The target is a BolA/IbaG family iron-sulfur metabolism protein from Buchnera aphidicola. The site combines a helical face, part hydrophobic and part polar, with a neighbouring loop and a strand whose backbone is open to hydrogen bonding.

Target sequence: MNIDTLKLHLQKHVQLKELYLTGDKNYIHIIAVGEIFNHLTNLERQKIIYQPLTCYIIKKKIHAITIDTFTPEEWYKSKKNKKNDTTNI

The starting design is a 93-residue minibinder that meets this site mainly through its third and fourth helices.

Starting sequence: PKKEIKKFLKKLSPKNRKKVEKILKKFEKEMKKLGPYELKKGFEVEKKSHPKITKVAEENDNEIFILIDIMVLLEQLYRAWEKEKEEELRALN

Predicted complex (target, then binder):
Amino acid sequence: MNIDTLKLHLQKHVQLKELYLTGDKNYIHIIAVGEIFNHLTNLERQKIIYQPLTCYIIKKKIHAITIDTFTPEEWYKSKKNKKNDTTNI
Amino acid sequence: PKKEIKKFLKKLSPKNRKKVEKILKKFEKEMKKLGPYELKKGFEVEKKSHPKITKVAEENDNEIFILIDIMVLLEQLYRAWEKEKEEELRALN
């Protein structure tokens, strides 16, 4: 499974401000940033990302996924809390 | 998250519930063997559970979202375990 294909698929189905996929074909780490996550529980946020991926999961094209979701505000705060803000994005 | 997992297990067909309960029991047994120096092993144990759980959905789409809910909740249990072990490691150092 090509990670770039997964990224395009997710971008097509979920309104995200930022999306990062890393890892290899056995372990995919997804970081998703979007306003869509406001006022949602972690379970609700996870399901938003998992739902468009079910076709790949059923077909065994994806082995394991870790999903971290953030609102843009949470993402900004998470950058400030990790060590010094020596490099801003 | 254990209460929520049991709730979703009841929504599964009896056949799939039995399969998933076996997977969850094995996961719990393996995680109990791991201490604060074995964080990478804990990560691997949790990630190996993903394909086992999703394989249960291979025959039927009707229950895939229930299985995903269980898998998400299982990951929440893992993150709590990881945090607990990181705190234990800091206390040792």

Every structure and outcome here is computed, with nothing measured in a lab. Mutations always refer to the binder, and each variant is built on the current lead, the best design up to that point.

## p.Asp69Ser + p.Glu75Gln

Does the p.Asp69Ser + p.Glu75Gln variant gain or lose affinity for the target? It is predicted to lose affinity.

In helix 4 of the starting design, Asp69 forms a salt bridge with target Lys47, while Glu75 only grazes the target. Both mutations remove a negative charge. Losing the bridge could matter, but the variant cannot be placed reliably on the target, so the cause stays open.

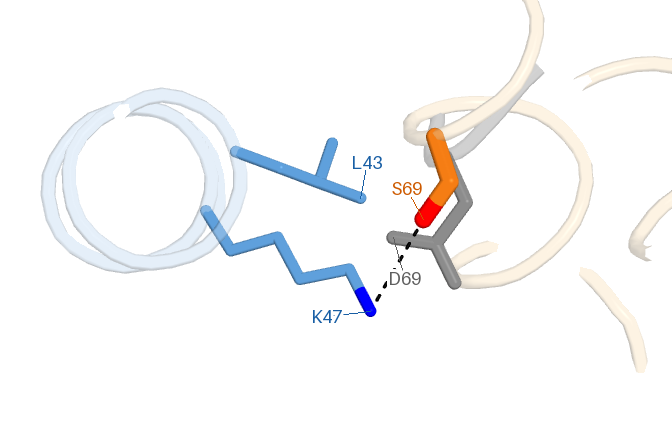
The p.Asp69Ser mutation, with the old side chain in gray, the new one in orange, and target Leu43 and Lys47 in blue. Here and below, any dashes link polar atoms that lie close in one sampled model; the text goes by what most predictions agree on, which may be fewer bonds.

## p.Glu75Gln

Compared with the current lead, does p.Glu75Gln alone gain or lose affinity? It loses predicted affinity.

The binder's Glu75 brushes target Gln46 and the strand from Ile65 to Ile67. Glutamine is about the same size but neutral, and with it no dependable binding arrangement emerges. Charge may play a part, though such faint contacts do not explain the loss.

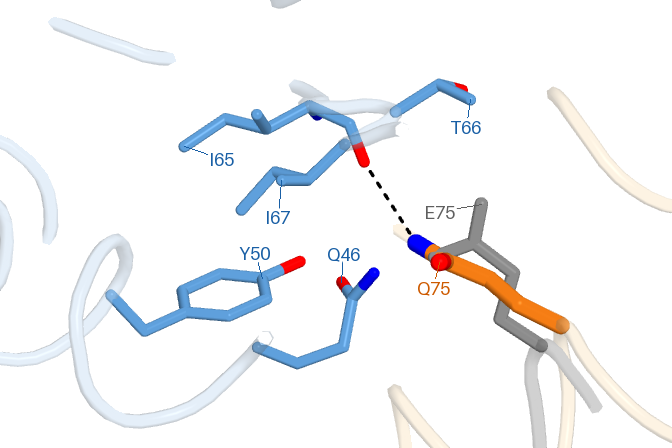
The p.Glu75Gln mutation beside target Gln46, Tyr50, Ile65, Thr66 and Ile67.

## p.Phe65Tyr + p.Glu75Tyr

Is binding diminished in the p.Phe65Tyr + p.Glu75Tyr variant? Yes, modelled binding is diminished.

The binder's Phe65, in helix 4, rests against target Gln51 and Thr54. Tyrosine adds a hydroxyl there, and at position 75 it replaces an acid with a bulky ring. Either might fit poorly, but the complex is too uncertain to tell.

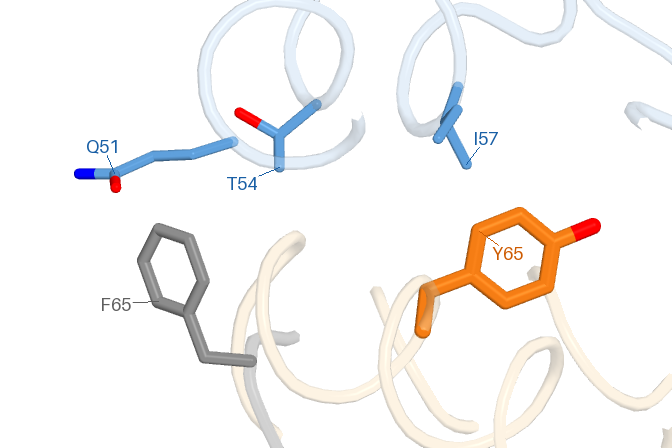
The p.Phe65Tyr mutation, overlaid on the earlier design's pose, with target Gln51, Thr54 and Ile57.

## p.Phe43Asn + p.Phe65Tyr

Does p.Phe43Asn + p.Phe65Tyr raise or lower affinity? It lowers the computed affinity.

The binder's Phe43, in helix 3, has no consistent target contact at this stage, and asparagine swaps its ring for a small polar group. The variant's placement is again unreliable. Tyr65 now appears in two losing pairs, but neither isolates its effect.

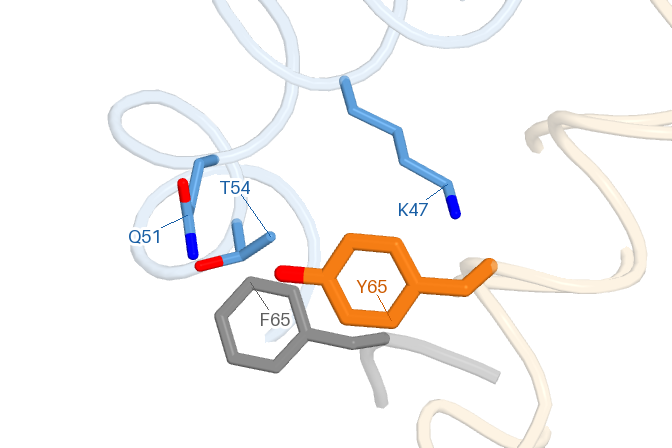
The p.Phe65Tyr mutation near target Lys47, Gln51 and Thr54.

## p.His50Asn + p.Pro51Ala

Against the current lead, does p.His50Asn + p.Pro51Ala gain or lose affinity? It is expected to lose affinity, so the starting design stays in front.

In binder helix 3, His50 lies against target Ala64 and hydrogen-bonds to the backbone of target Ile65, while Pro51 meets target His63. Smaller side chains may loosen this patch, although there is no trustworthy pose to check that against.

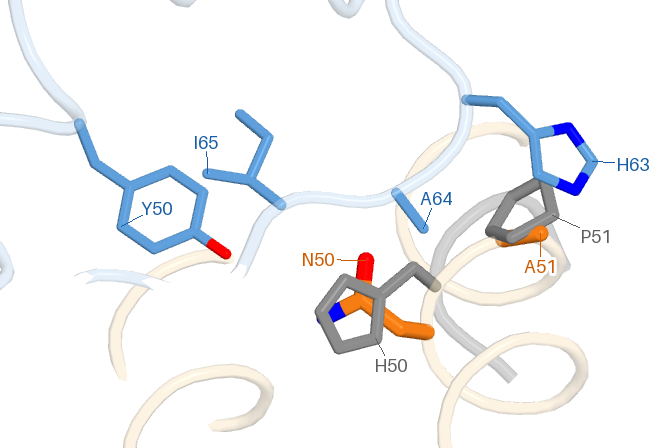
The p.His50Asn + p.Pro51Ala mutations, overlaid on the earlier design's pose, with target Tyr50, His63, Ala64 and Ile65.

## p.Pro51Ser + p.Glu58Ser

Is binding diminished with p.Pro51Ser + p.Glu58Ser? No, predicted binding is greatly enhanced, and this variant becomes the current lead.

Ser51 only skims target His63, where proline sat snugly. Ser58 gives up glutamate's salt bridge to target Lys60 but lies against both that residue and target Ile58. Nearby, the binder's His50 gains a hydrogen bond to target Tyr50, and the binder's Thr54 settles against target His63 and bonds to its backbone.

Proline strains helices, so removing it and trimming position 58 may let helix 3 seat better. The two mutations share the credit.

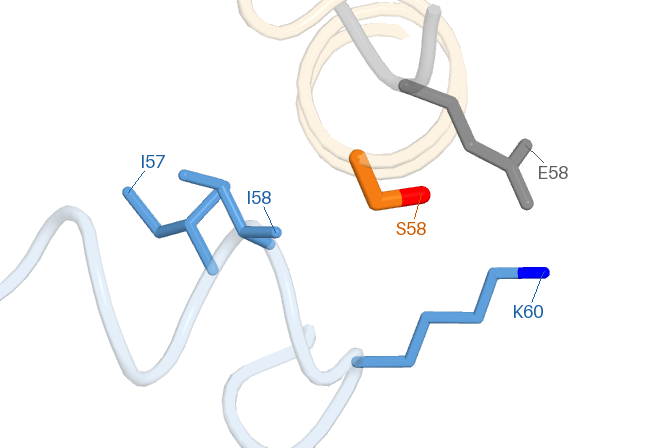
The p.Glu58Ser mutation with target Ile57, Ile58 and Lys60.

## p.Phe43Leu

Does the p.Phe43Leu variant gain or lose affinity? It loses a great deal of predicted affinity.

In the current lead, Phe43 leans on target Tyr27. Leucine hardly reaches that ring, and the binder's Lys47 loses its hydrogen bond to target Thr66. Being hydrophobic is apparently not enough here, and phenylalanine's reach and flat face probably count.

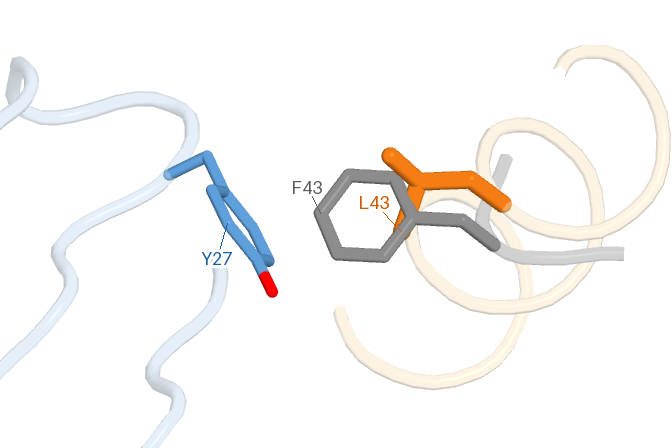
The p.Phe43Leu mutation next to target Tyr27.

## p.Ser51Asn + p.Asp69Glu

Relative to the current lead, does affinity rise or fall with p.Ser51Asn + p.Asp69Glu? Computed affinity falls sharply.

Both side chains grow: one where Ser51 brushes target His63 and Ala64, the other where Asp69 pairs with target Lys47. The charge is preserved, which suggests a problem of fit at one or both positions, but the variant yields no credible complex to inspect.

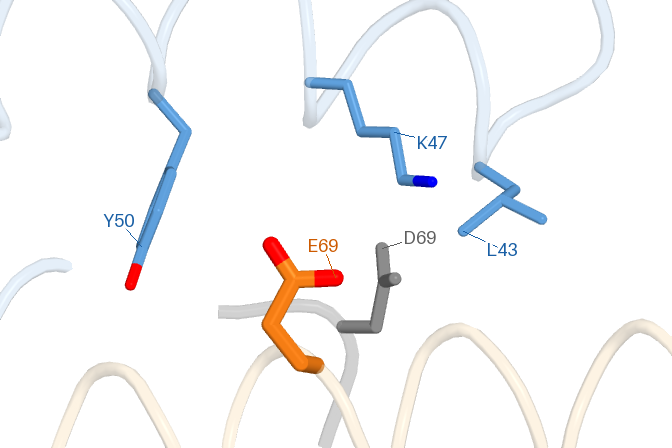
The p.Asp69Glu mutation with target Leu43, Lys47 and Tyr50.

## p.Ile68Val

Does p.Ile68Val diminish binding? Yes, binding is predicted to weaken.

The binder's Ile68, in helix 4, sits against target Tyr50, and valine keeps that contact. With the partner unchanged, the contacts offer no clear explanation. Valine is one carbon smaller and may simply cover the ring less fully.

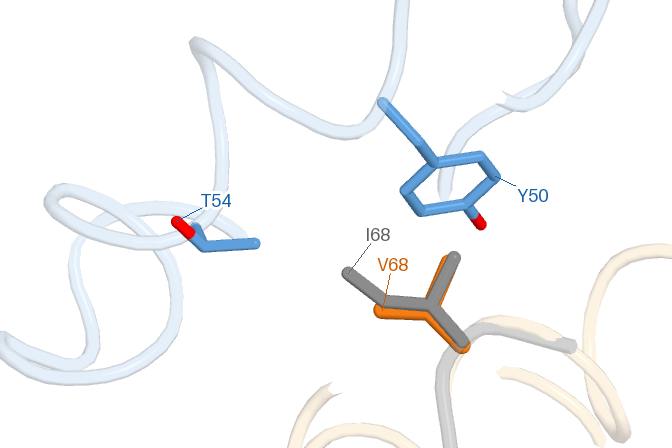
The p.Ile68Val mutation beside target Tyr50 and Thr54.

## p.Glu75Gln + p.Arg79His

Is affinity gained or lost with p.Glu75Gln + p.Arg79His? The prediction is a large loss.

Gln75 makes new hydrogen bonds to the backbone of target Ile65 and Ile67. However, the binder's Arg79 had bonded to that Ile67 backbone and formed a salt bridge with target Asp68, which the shorter, mostly neutral histidine scarcely reaches. The bond from binder Lys47 to target Thr66 also goes. The new contacts seem not to repay these losses.

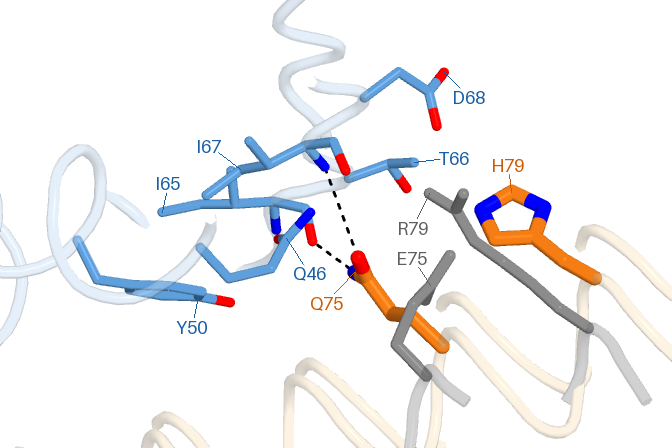
The p.Glu75Gln + p.Arg79His mutations with target Gln46, Tyr50 and Ile65 through Asp68.

## p.Asp61Phe + p.Glu75Arg

Does p.Asp61Phe + p.Glu75Arg gain or lose affinity compared with the current lead? It loses heavily in modelled affinity.

Position 61, in a binder loop, touches target Ile58 as either aspartate or phenylalanine. Arg75 hydrogen-bonds to target Thr66, while binder Lys47 loses its own bond to that residue and binder Ser58 comes off target Ile58. The larger side chains may be displacing useful neighbours.

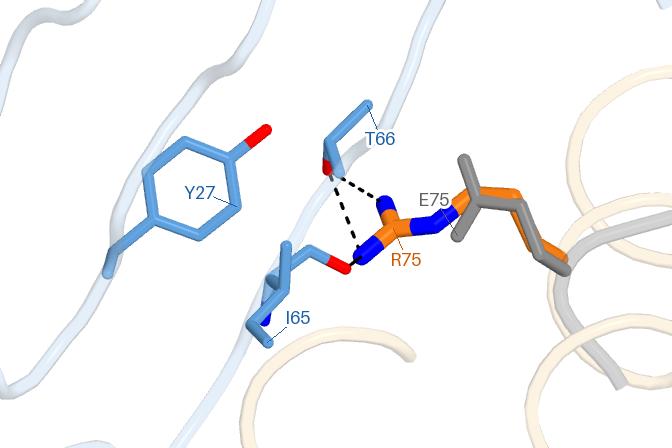
The p.Glu75Arg mutation near target Tyr27, Ile65 and Thr66.

## p.Asp61Pro + p.Phe65Gln

Is binding diminished in the p.Asp61Pro + p.Phe65Gln variant? No, it is predicted to be enhanced, and both mutations join the current lead.

Pro61 keeps the contact with target Ile58, removes a charge beside that hydrophobic residue and may stiffen the loop. Gln65 trades phenylalanine's packing for a hydrogen bond to target Gln51, a natural pairing of two amides. Either change could be responsible.

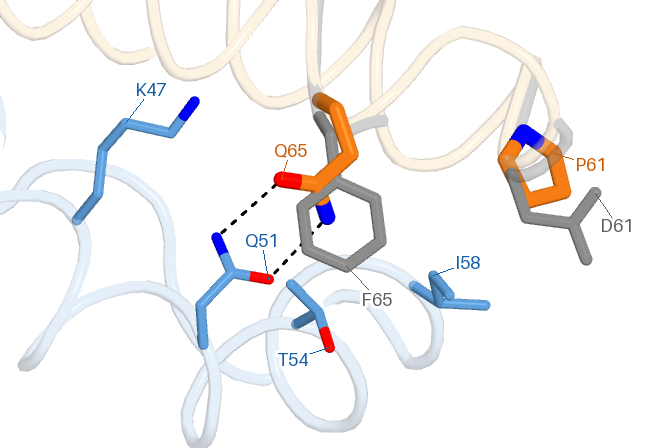
The p.Asp61Pro + p.Phe65Gln mutations with target Lys47, Gln51, Thr54 and Ile58.

## p.His50Asn + p.Arg79Lys

Does the p.His50Asn + p.Arg79Lys variant gain or lose affinity? Its expected affinity drops steeply.

Asn50 preserves the backbone bond to target Ile65 but lacks histidine's bond to target Tyr50 and its packing against Ile65. Lys79 keeps the salt bridge with target Asp68 but not arginine's bond to the target Ile67 backbone. Binder Ser51 and Ser58 also each lose a contact. Both replacements seem to do only part of the original job.

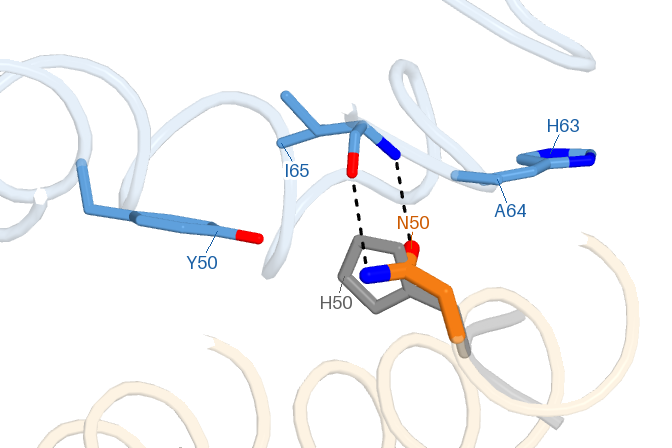
The p.His50Asn mutation among target Tyr50, His63, Ala64 and Ile65.

## p.Glu46Tyr

Set against the current lead, does p.Glu46Tyr gain or lose affinity? It gains predicted affinity and is carried forward.

Glu46, in binder helix 3, had no lasting contact with the target. Tyrosine lies against target Thr66 and hydrogen-bonds to the backbone of target Ile65. The binder's His50 shifts its backbone bond from target Ile65 to His63, while binder Met71 and Glu75 settle against target Tyr50 and Thr66, respectively. A ring tipped with a hydroxyl likely suits this strand because it can both cover it and bond to it.

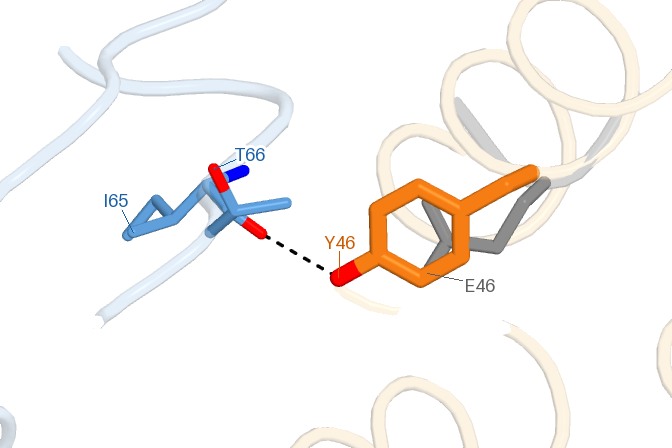
The p.Glu46Tyr mutation beside target Ile65 and Thr66.

## p.Phe43Arg + p.Thr54Ile

Is binding weakened by p.Phe43Arg + p.Thr54Ile? Yes, computed binding is much weaker.

Arg43 still meets target Tyr27. Isoleucine lacks the hydroxyl of the binder's Thr54 and touches target Ile62 in place of Ile57 and His63. Binder positions 50 and 54 both lose their bonds to the target His63 backbone, a plausible cost, though arginine may contribute too.

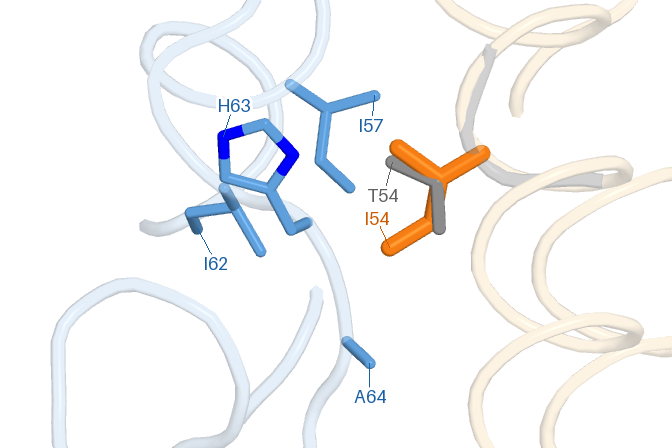
The p.Thr54Ile mutation with target Ile57, Ile62, His63 and Ala64.

## p.Phe43Tyr

Does affinity go up or down with p.Phe43Tyr? It is predicted to go down.

Tyrosine gives up phenylalanine's contact with target Tyr27 and merely grazes target Thr66. Binder Lys47 also parts from target Ala64, and binder Thr54 from target Ile57. Together with the leucine result, this suggests a preference for a plain aromatic ring.

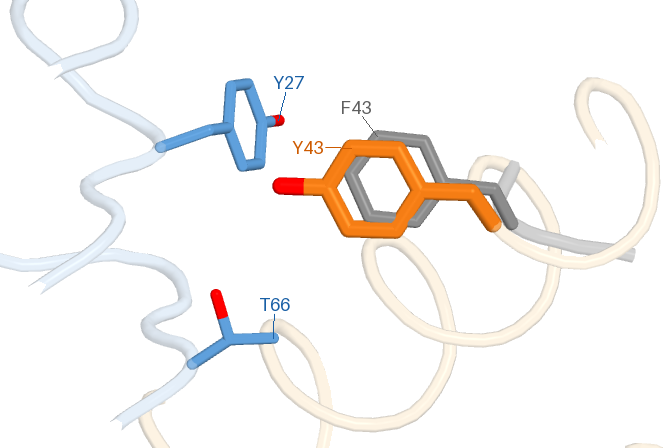
The p.Phe43Tyr mutation near target Tyr27 and Thr66.

## p.Thr54Gln + p.Ile68Met

Compared with the current lead, does p.Thr54Gln + p.Ile68Met gain or lose affinity? It loses modelled affinity by a wide margin.

Gln54 keeps threonine's partners and adds packing and a backbone bond at target Ile62. Met68 holds on to target Tyr50 and also reaches target Lys47. Only binder Ser51's contact with target His63 disappears, so the contacts do not account for the drop. Longer, more flexible side chains may cost more to hold in place.

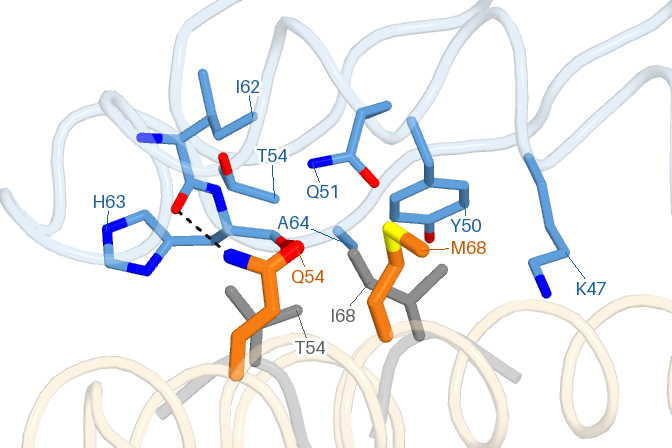
The p.Thr54Gln + p.Ile68Met mutations with target residues including Lys47, Tyr50, Ile62 and His63.

## The best design

The top-ranked design carries p.Glu46Tyr + p.Pro51Ser + p.Glu58Ser + p.Asp61Pro + p.Phe65Gln. It is predicted to bind far better than the start, and its interface is modelled with confidence.

Final sequence: PKKEIKKFLKKLSPKNRKKVEKILKKFEKEMKKLGPYELKKGFEVYKKSHSKITKVASENPNEIQILIDIMVLLEQLYRAWEKEKEEELRALN

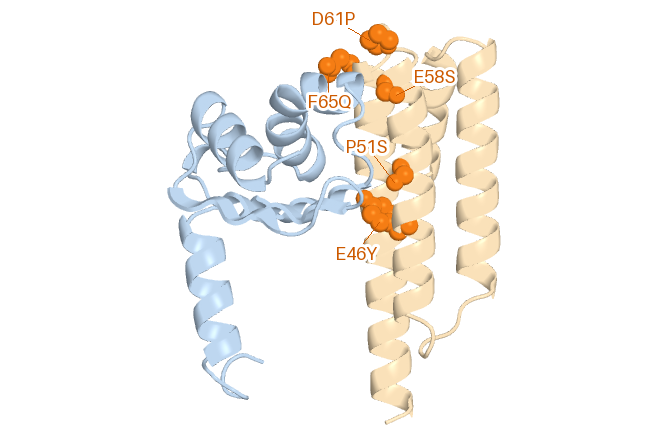
The whole final complex, with the target in pale blue, the binder in pale orange and side chains that differ from the start as orange spheres.

## What this target wants

Along binder helix 3, the predictions favor phenylalanine at 43 against target Tyr27, with the binder's Lys47 alongside. They also favor side chains that hydrogen-bond to the target's backbone: Tyr46 to target Ile65, and His50 and Thr54 to target His63. Small serines at 51 and 58 do well as a pair, as do proline at 61 and glutamine at 65.

On binder helix 4, the favored design gathers hydrophobic Ile68, Met71 and Val72 around target Tyr50. Matched charges flank them, with Asp69 facing target Lys47 and Arg79 facing target Asp68, and glutamate remains at 75.

The predictions argue against leucine or tyrosine at binder position 43, valine at 68 and glutamine at 75, each tested alone. Replacing His50, Thr54, Asp69 or Arg79 in the binder also looks risky, though that evidence comes only from paired mutations. Even conservative swaps deserve caution here, and a side chain that adds contacts can still belong to a design with weaker predicted binding.